Mutating an antibody Fv against an XRE family transcriptional regulator from Bacillaceae

Target: MANYIESKLYNVVIGIKIRKLRTERKWTQEELAFRAGMDVTYISDLENGKRNPTNITMKAVAEALEIEYNEIYPTPEEIKEYN

Starting Fv, each chain numbered sequentially: VH: QVQLQQSGAELMKPGASVKISCKSTGYTYKVEFIEWIKQRPGHGLEWIGEILPKLGIINYNEKFKGKATFTADTSSNTAYMQLSSLTFEDSAVYYCARLPLSLDIPLEEYWGQGTSVTVSS VL: DIVMTQSPSSLSASLGGRVTITCKASQDISNYVGWYQHRPGKGPRLLIHYSSQLAPGIPSRFSGGGSGRDYSFNISNLEPEDIATYYCLQDFTHSTFGGGTKLEIK

Computed backbone of the complex, before any changes:
Amino acid sequence: MANYIESKLYNVVIGIKIRKLRTERKWTQEELAFRAGMDVTYISDLENGKRNPTNITMKAVAEALEIEYNEIYPTPEEIKEYN
Amino acid sequence: QVQLQQSGAELMKPGASVKISCKSTGYTYKVEFIEWIKQRPGHGLEWIGEILPKLGIINYNEKFKGKATFTADTSSNTAYMQLSSLTFEDSAVYYCARLPLSLDIPLEEYWGQGTSVTVSS
Amino acid sequence: DIVMTQSPSSLSASLGGRVTITCKASQDISNYVGWYQHRPGKGPRLLIHYSSQLAPGIPSRFSGGGSGRDYSFNISNLEPEDIATYYCLQDFTHSTFGGGTKLEIK
């Protein structure tokens, strides 16, 4: 539903980035969940844009993916690709 | 202008399956959610779930997992919801709504006219 | 699932009057609350999103507010076309509607 469209778009793009980074590593969602210390259901919801992640959550996922914290967040240019 | 047209009313028997369509005419957005909502007589609105065809995203309300199945045909701008193993409790008006995910347009929610499904023996 | 407890279930008010409808969430939903109008024979219509922001084309006599778990919705200067059922919706996780409020104007 249309509850703050900017946040909804942002969360969808975050989810797509996480999915891409995970699949590039040939990890299951269960493997990412294990590495990040999270439930696999939470990872699935996150990748589908269904969650509003906290900075703590995003830091844990970035550490699990072995990337820098800022790389997990979409840039303005990445957001615009989905307009 | 965007218009959403849903398929017509359905009279069904218990145990059957039904497929409701939601067709968009006018502008087509690259990235949009298609939402499905149930309104049972004497009850309020209930969110069934959503599909974002462009990005392969499907989210179901847990209550409707196994009951509802979402698909879409992007070439015809049509989304579908199939309801399986129909029971009396599935008798309702079903709405589709389309939510474009774009920062370049005003926030817009487009709704279909509703599809009545009646399940009776 | 997040439960939205909407109050009252029905109410009656006079033309030109004011009504208040509330929703309480079962957990903090960080203002991810929308308010919908459902008039008989029409599809639902979004009035308010993100707790307090008017949807495009919605007159300012509709308003919303709240935070955390507690949210409110107001209609001022009631008009005959405001006869409808009103719903809150949380979208913090998957969407959940409140039970609805049927508004009658006497």

All structures and binding outcomes here came from computed predictions, not measurements.

Following mutation of heavy leucine 101 to methionine and light tyrosine 50 to tryptophan, the target was predicted to be bound worse than by the starting Fv, which remained the reference. Leu101 had rested against target Ile5, Lys8 and Leu9, and Tyr50 against target Tyr4. A more flexible chain or a larger ring may have fitted poorly, but no reliable complex emerged to show which.

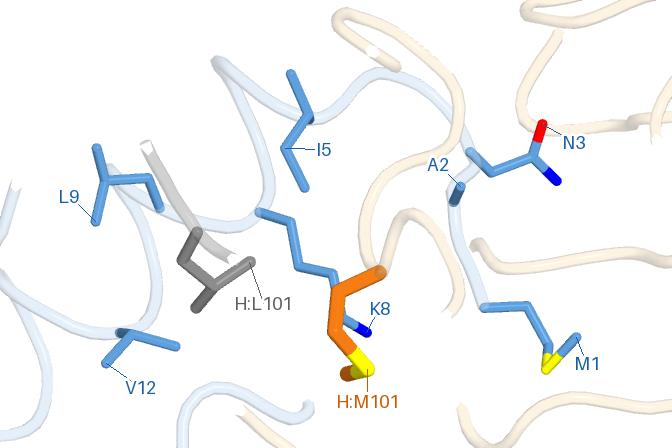
Heavy leucine 101 to methionine, overlaid on the earlier pose, with the old side chain gray, the new one orange and target residues including Ile5, Lys8 and Leu9 blue. The close-ups each come from a single predicted structure, whose polar contacts are dashed; the text goes by what most predictions agree on, which may be fewer bonds.

With heavy leucine 101 changed to isoleucine and heavy aspartate 104 to tyrosine, predicted affinity decreased. Asp104 had only grazed target Asn83, and the new binding geometry was uncertain. Isoleucine is as hydrophobic as leucine but branches closer to the backbone, so shape may matter at 101, although the added tyrosine could equally have been responsible.

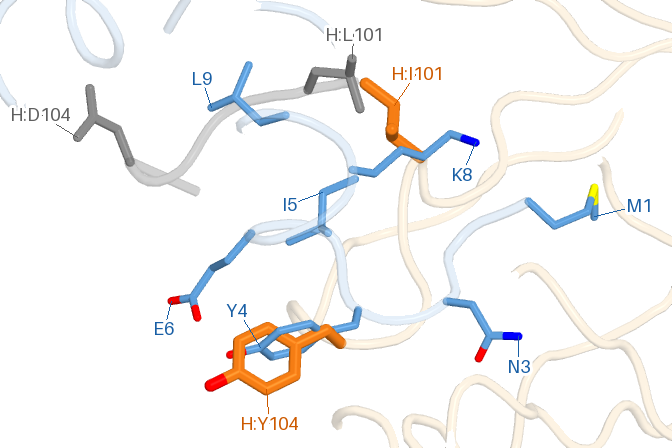
Heavy leucine 101 to isoleucine and aspartate 104 to tyrosine, overlaid on the earlier pose near target Ile5, Lys8 and Leu9.

The design with light phenylalanine 92 to tyrosine and light histidine 94 to tyrosine gave a predicted affinity gain and became the reference. In CDR-L3, Tyr92 kept the old packing and backbone hydrogen bond with target Asn52. Tyr94 still lay against target Lys50 but also hydrogen bonded to target Asp45, and neighbouring light Thr93 picked up the Lys50 backbone. The longer reach of tyrosine at 94 seemed the likeliest explanation, though neither mutation was tested alone.

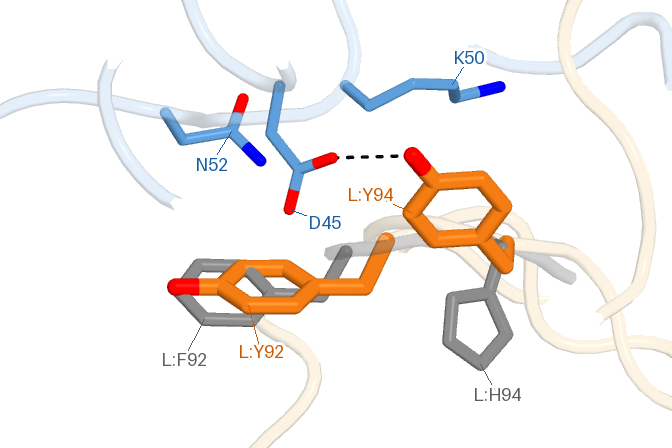
Light histidine 94 to tyrosine and phenylalanine 92 to tyrosine, with target Asp45, Lys50 and Asn52.

The next design changed heavy glutamate 50 to methionine, heavy leucine 103 to threonine and light tyrosine 94 to aspartate, and the outcome was a large decline in predicted binding. No dependable structure resulted. In the reference, Glu50 formed a salt bridge with target Lys50, which neutral methionine cannot make. Threonine offered less hydrophobic surface to target Ile5 and Leu9, and aspartate risked repelling target Asp45.

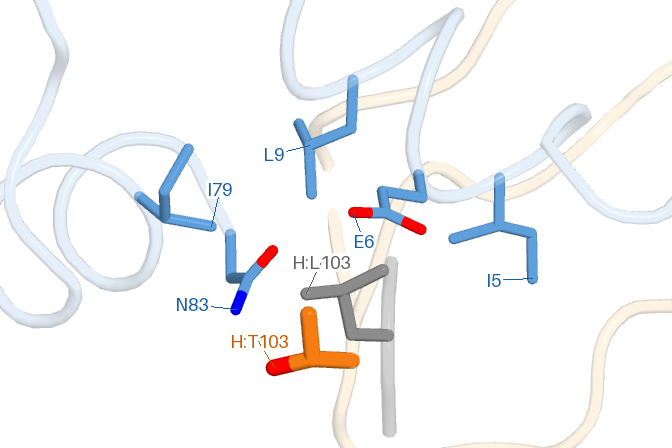
Heavy leucine 103 to threonine, with target Ile5, Glu6, Leu9 and Asn83.

After heavy asparagine 59 and heavy leucine 103 were both mutated to glutamine, modelled binding was far weaker than the reference's, with no trustworthy placement. Asn59 in CDR-H2 had hydrogen bonded to the backbone of target Asn48, and an extra methylene could have misaligned its amide. At 103, glutamine brought a polar group to a partly hydrophobic patch.

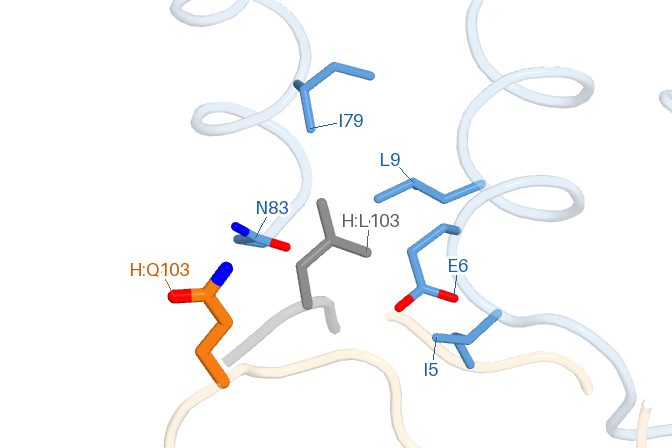
Heavy leucine 103 to glutamine, overlaid on the earlier pose beside target Ile5, Glu6, Leu9 and Asn83.

With heavy phenylalanine 33 changed to tryptophan and light tyrosine 94 to proline, expected affinity fell sharply. Phe33 in CDR-H1 had sat against target Lys8 and Val12, where a larger ring might have been crowded. Proline restricts the backbone and lacks the hydroxyl that reached target Asp45. The complex was too uncertain to separate these possibilities.

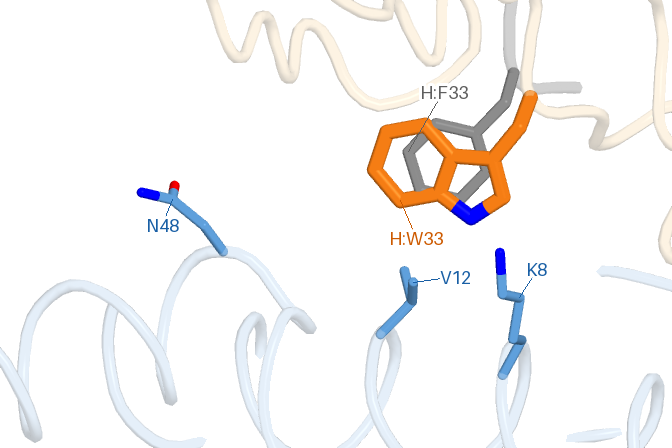
Heavy phenylalanine 33 to tryptophan, with target Lys8, Val12 and Asn48.

Combining light glycine 34 to serine, leucine 89 to phenylalanine and aspartate 91 to glutamate produced a large predicted affinity loss and no credible docking. Gly34 had skimmed target Asn3, Leu89 had touched Met1, and Asp91 had contacted both while forming a salt bridge with Lys8. Every mutation added bulk around the target's N-terminus, so collective crowding was plausible.

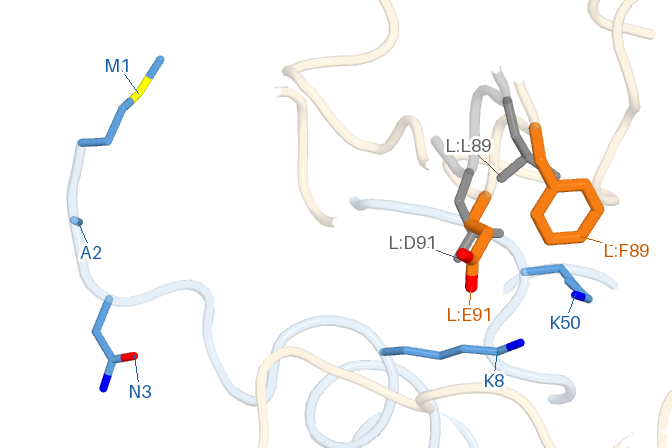
Light aspartate 91 to glutamate and leucine 89 to phenylalanine, with target Met1, Asn3 and Lys8.

Another design changed heavy glutamate 50 to methionine, asparagine 59 to histidine and leucine 103 to phenylalanine, and computed binding declined steeply. Methionine again removed the charge facing target Lys50, while rigid rings replaced the amide beside target Asn48 and the leucine beside target Leu9. Phenylalanine kept 103 hydrophobic, but without a convincing model its own effect could not be judged.

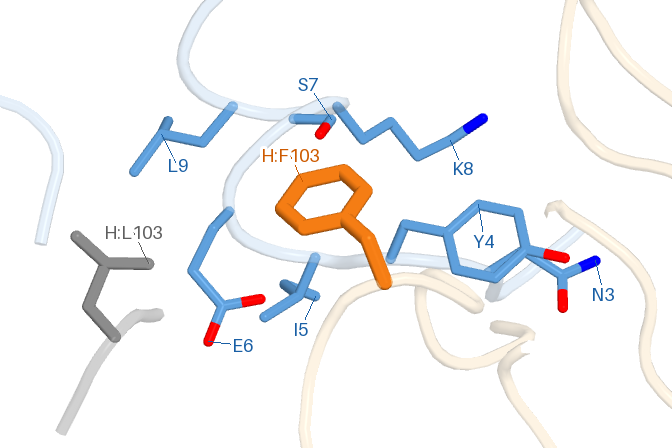
Heavy leucine 103 to phenylalanine, overlaid on the earlier pose near target Ile5, Glu6 and Leu9.

Following heavy glutamate 35 to methionine and heavy glutamate 50 to tyrosine, the target was predicted to be held less well than by the reference. Met35 lost the hydrogen bond to the backbone of target Met1, and Tyr50 merely brushed target Lys50 where the salt bridge had been. The Fv shifted, gaining contacts through heavy Lys30 and Val31 while heavy Phe33 and Leu99 left target Lys8. That new packing apparently did not make up for the lost polar interactions.

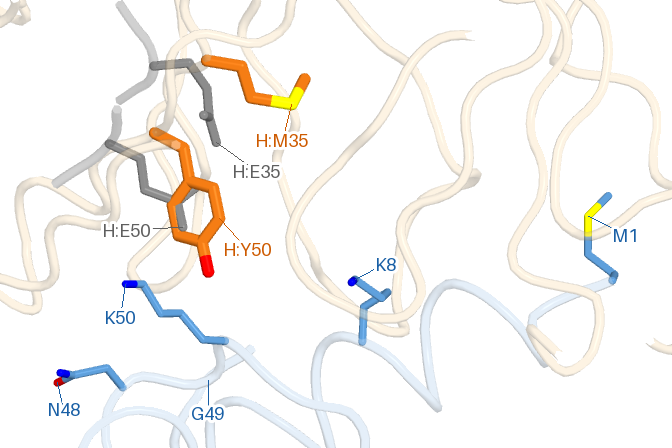
Heavy glutamate 50 to tyrosine and glutamate 35 to methionine, with target Met1, Asn48 and Lys50.

With heavy serine 102 changed to glycine, light tyrosine 32 to arginine and light tyrosine 50 to lysine, predicted affinity dropped a long way, and the binding mode was unresolved. Ser102 had made little contact, but both tyrosines had lain against target Tyr4, and Tyr32 had hydrogen bonded to target Ser7. Flexible, positively charged chains were probably poor substitutes for those rings, particularly near target Lys8.

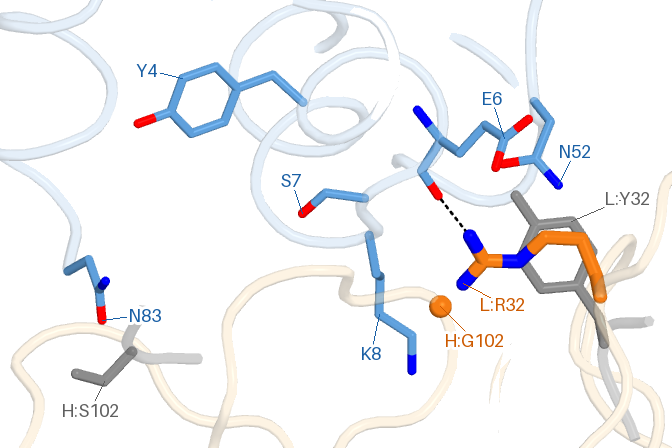
Light tyrosine 32 to arginine and heavy serine 102 to glycine, with target Tyr4, Ser7, Lys8 and Asn83.

The design with heavy glycine 56 to aspartate, heavy serine 102 to asparagine and light leucine 89 to phenylalanine gave a large predicted affinity gain and became the reference. Asn102 in CDR-H3 packed against and hydrogen bonded to target Asn83, which serine had scarcely reached, and heavy Asp104 bonded to it too. Asp56, like the glycine, only grazed target Arg19, while Phe89 lost the contact with target Met1. Heavy Lys30 and Val31 gained packing on target Tyr82 and Leu9 as heavy Phe33 and Leu99 left Lys8. The bonds to Asn83 were the most visible explanation, but credit could not be assigned to one mutation.

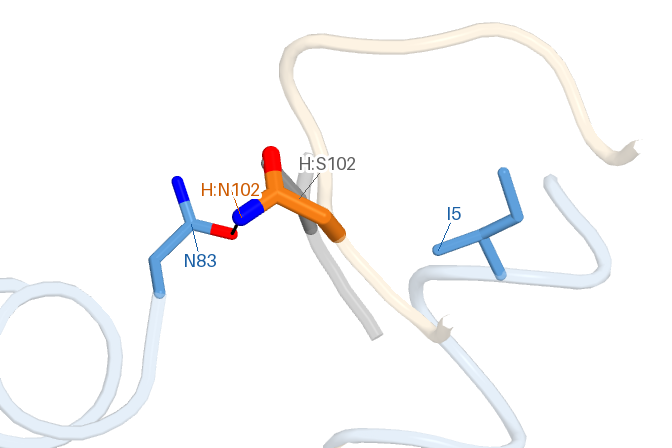
Heavy serine 102 to asparagine, with target Ile5 and Asn83.

Heavy leucine 103 was then changed to serine and light threonine 93 to valine, and the outcome was a decline in predicted binding. Ser103 kept the backbone bond to target Asn83 and added a side-chain bond, but gave up the packing on Ile5, Glu6 and Leu9, and heavy Asn102 lost its own bond. Val93, lacking a hydroxyl, no longer held the backbone of target Lys50. The new hydrogen bond seemed a poor trade for all this.

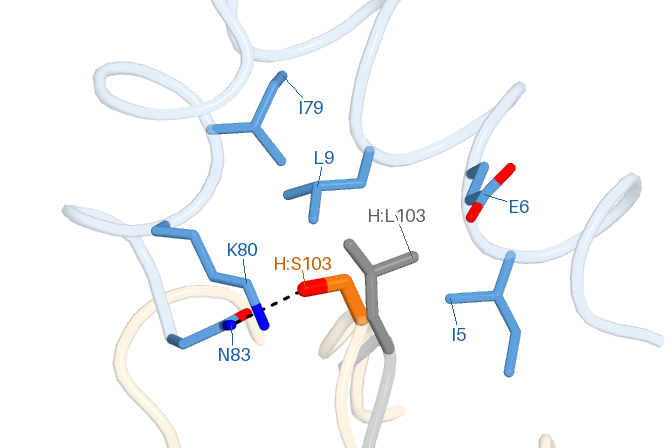
Heavy leucine 103 to serine, with target Ile5, Glu6, Leu9 and Asn83.

Following heavy proline 100 to isoleucine and light phenylalanine 89 back to leucine, the target was predicted to be bound better, and this design became the reference. Neither position had lasting target contact before or after. Heavy Leu52 took over from heavy Phe33 against target Val12, and heavy Asn102 lost some packing. The contacts did not explain the gain, though removing proline may have let CDR-H3 settle differently.

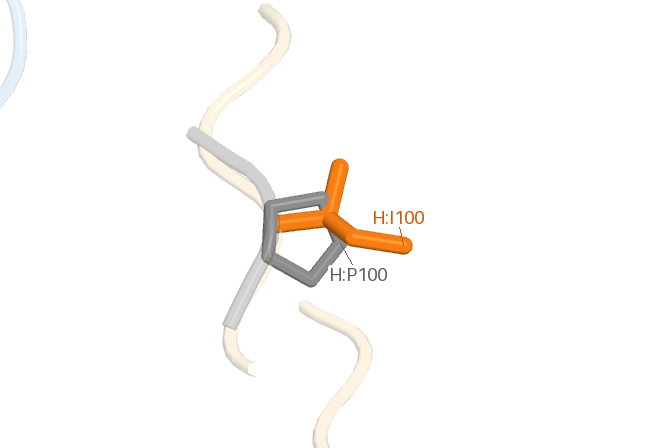
Heavy proline 100 to isoleucine, with no target residue close enough to draw.

With light tyrosine 50 changed to phenylalanine, aspartate 91 to asparagine and tyrosine 94 to lysine, expected affinity decreased. Phe50 stayed against target Tyr4 but lost Met1, and Asn91 preserved aspartate's hydrogen bonds to target Tyr4 and Lys8. Lys94 formed a salt bridge with target Asp45 but lost the ring's packing there, and light Thr93 released the target's Lys50 backbone. Pairing charges evidently did not offset the other changes.

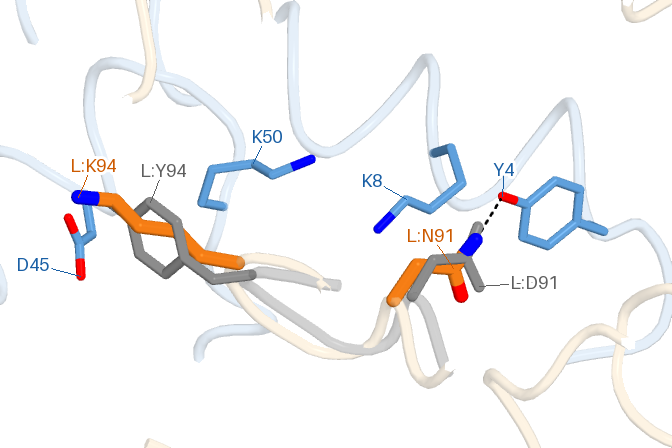
Light tyrosine 94 to lysine and aspartate 91 to asparagine, with target Tyr4, Lys8, Asp45 and Lys50.

Combining light tyrosine 32 to threonine, tyrosine 50 to lysine and tyrosine 92 to phenylalanine produced a large predicted affinity loss. Thr32 in CDR-L1 still touched target Tyr4 but lost the Ser7 hydrogen bond and Lys8 packing, presumably being too short. The new lysine kept Tyr4 and made a backbone bond to target Asn3, but lost Met1. Phe92 retained only its backbone bond to target Asn52. Weaker coverage of the target's first helix was a likely contributor.

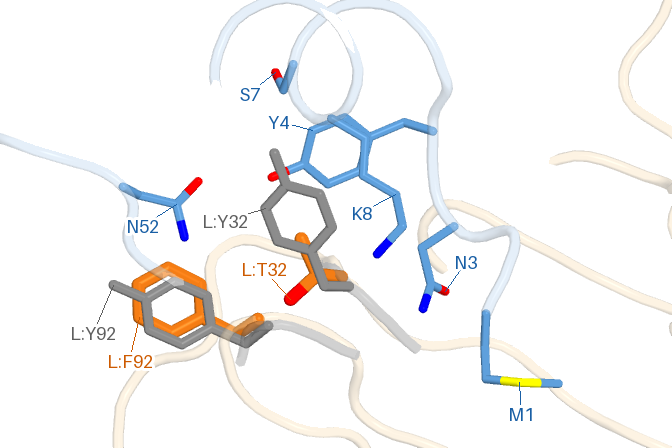
Light tyrosine 32 to threonine and tyrosine 92 to phenylalanine, with target Tyr4, Ser7, Lys8 and Asn52.

The best design overall carried heavy Asp56, Ile100 and Asn102 with light Tyr92 and Tyr94. Its interface was modelled with confidence, and its predicted binding was far better than the start's.

Final Fv: VH: QVQLQQSGAELMKPGASVKISCKSTGYTYKVEFIEWIKQRPGHGLEWIGEILPKLDIINYNEKFKGKATFTADTSSNTAYMQLSSLTFEDSAVYYCARLILNLDIPLEEYWGQGTSVTVSS VL: DIVMTQSPSSLSASLGGRVTITCKASQDISNYVGWYQHRPGKGPRLLIHYSSQLAPGIPSRFSGGGSGRDYSFNISNLEPEDIATYYCLQDYTYSTFGGGTKLEIK

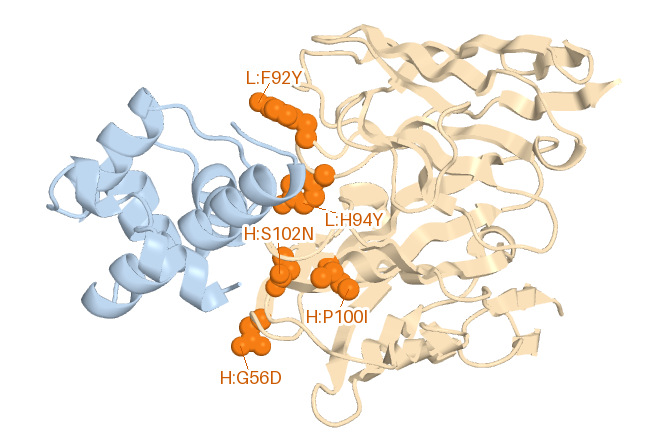
The whole final complex, with the target pale blue, the Fv pale orange and side chains that differ from the start as orange spheres.

Since mutations always came in groups, the preferences at single positions remain inferences. Along the target's first helix, the predictions favored leucines at heavy 101 and 103 against Ile5, Lys8 and Leu9, and tyrosines at light 32 and 50 around Tyr4. Heavy Val31, Leu52 and Leu55 extended the hydrophobic cover over target Leu9, Val12, Ile16 and Tyr82.

Elsewhere the predictions favored well-placed polar groups: heavy Asn102 and Asp104 at target Asn83, heavy Glu50 opposite target Lys50, heavy Asn59 and light Thr93 on the backbone of target Asn48 and Lys50, and light Tyr94 reaching target Asp45. They argued against neutralizing heavy Glu50, resizing the CDR-H3 leucines or making them polar, and trading the light-chain tyrosines for short or charged side chains, even when a new hydrogen bond or salt bridge came with the swap.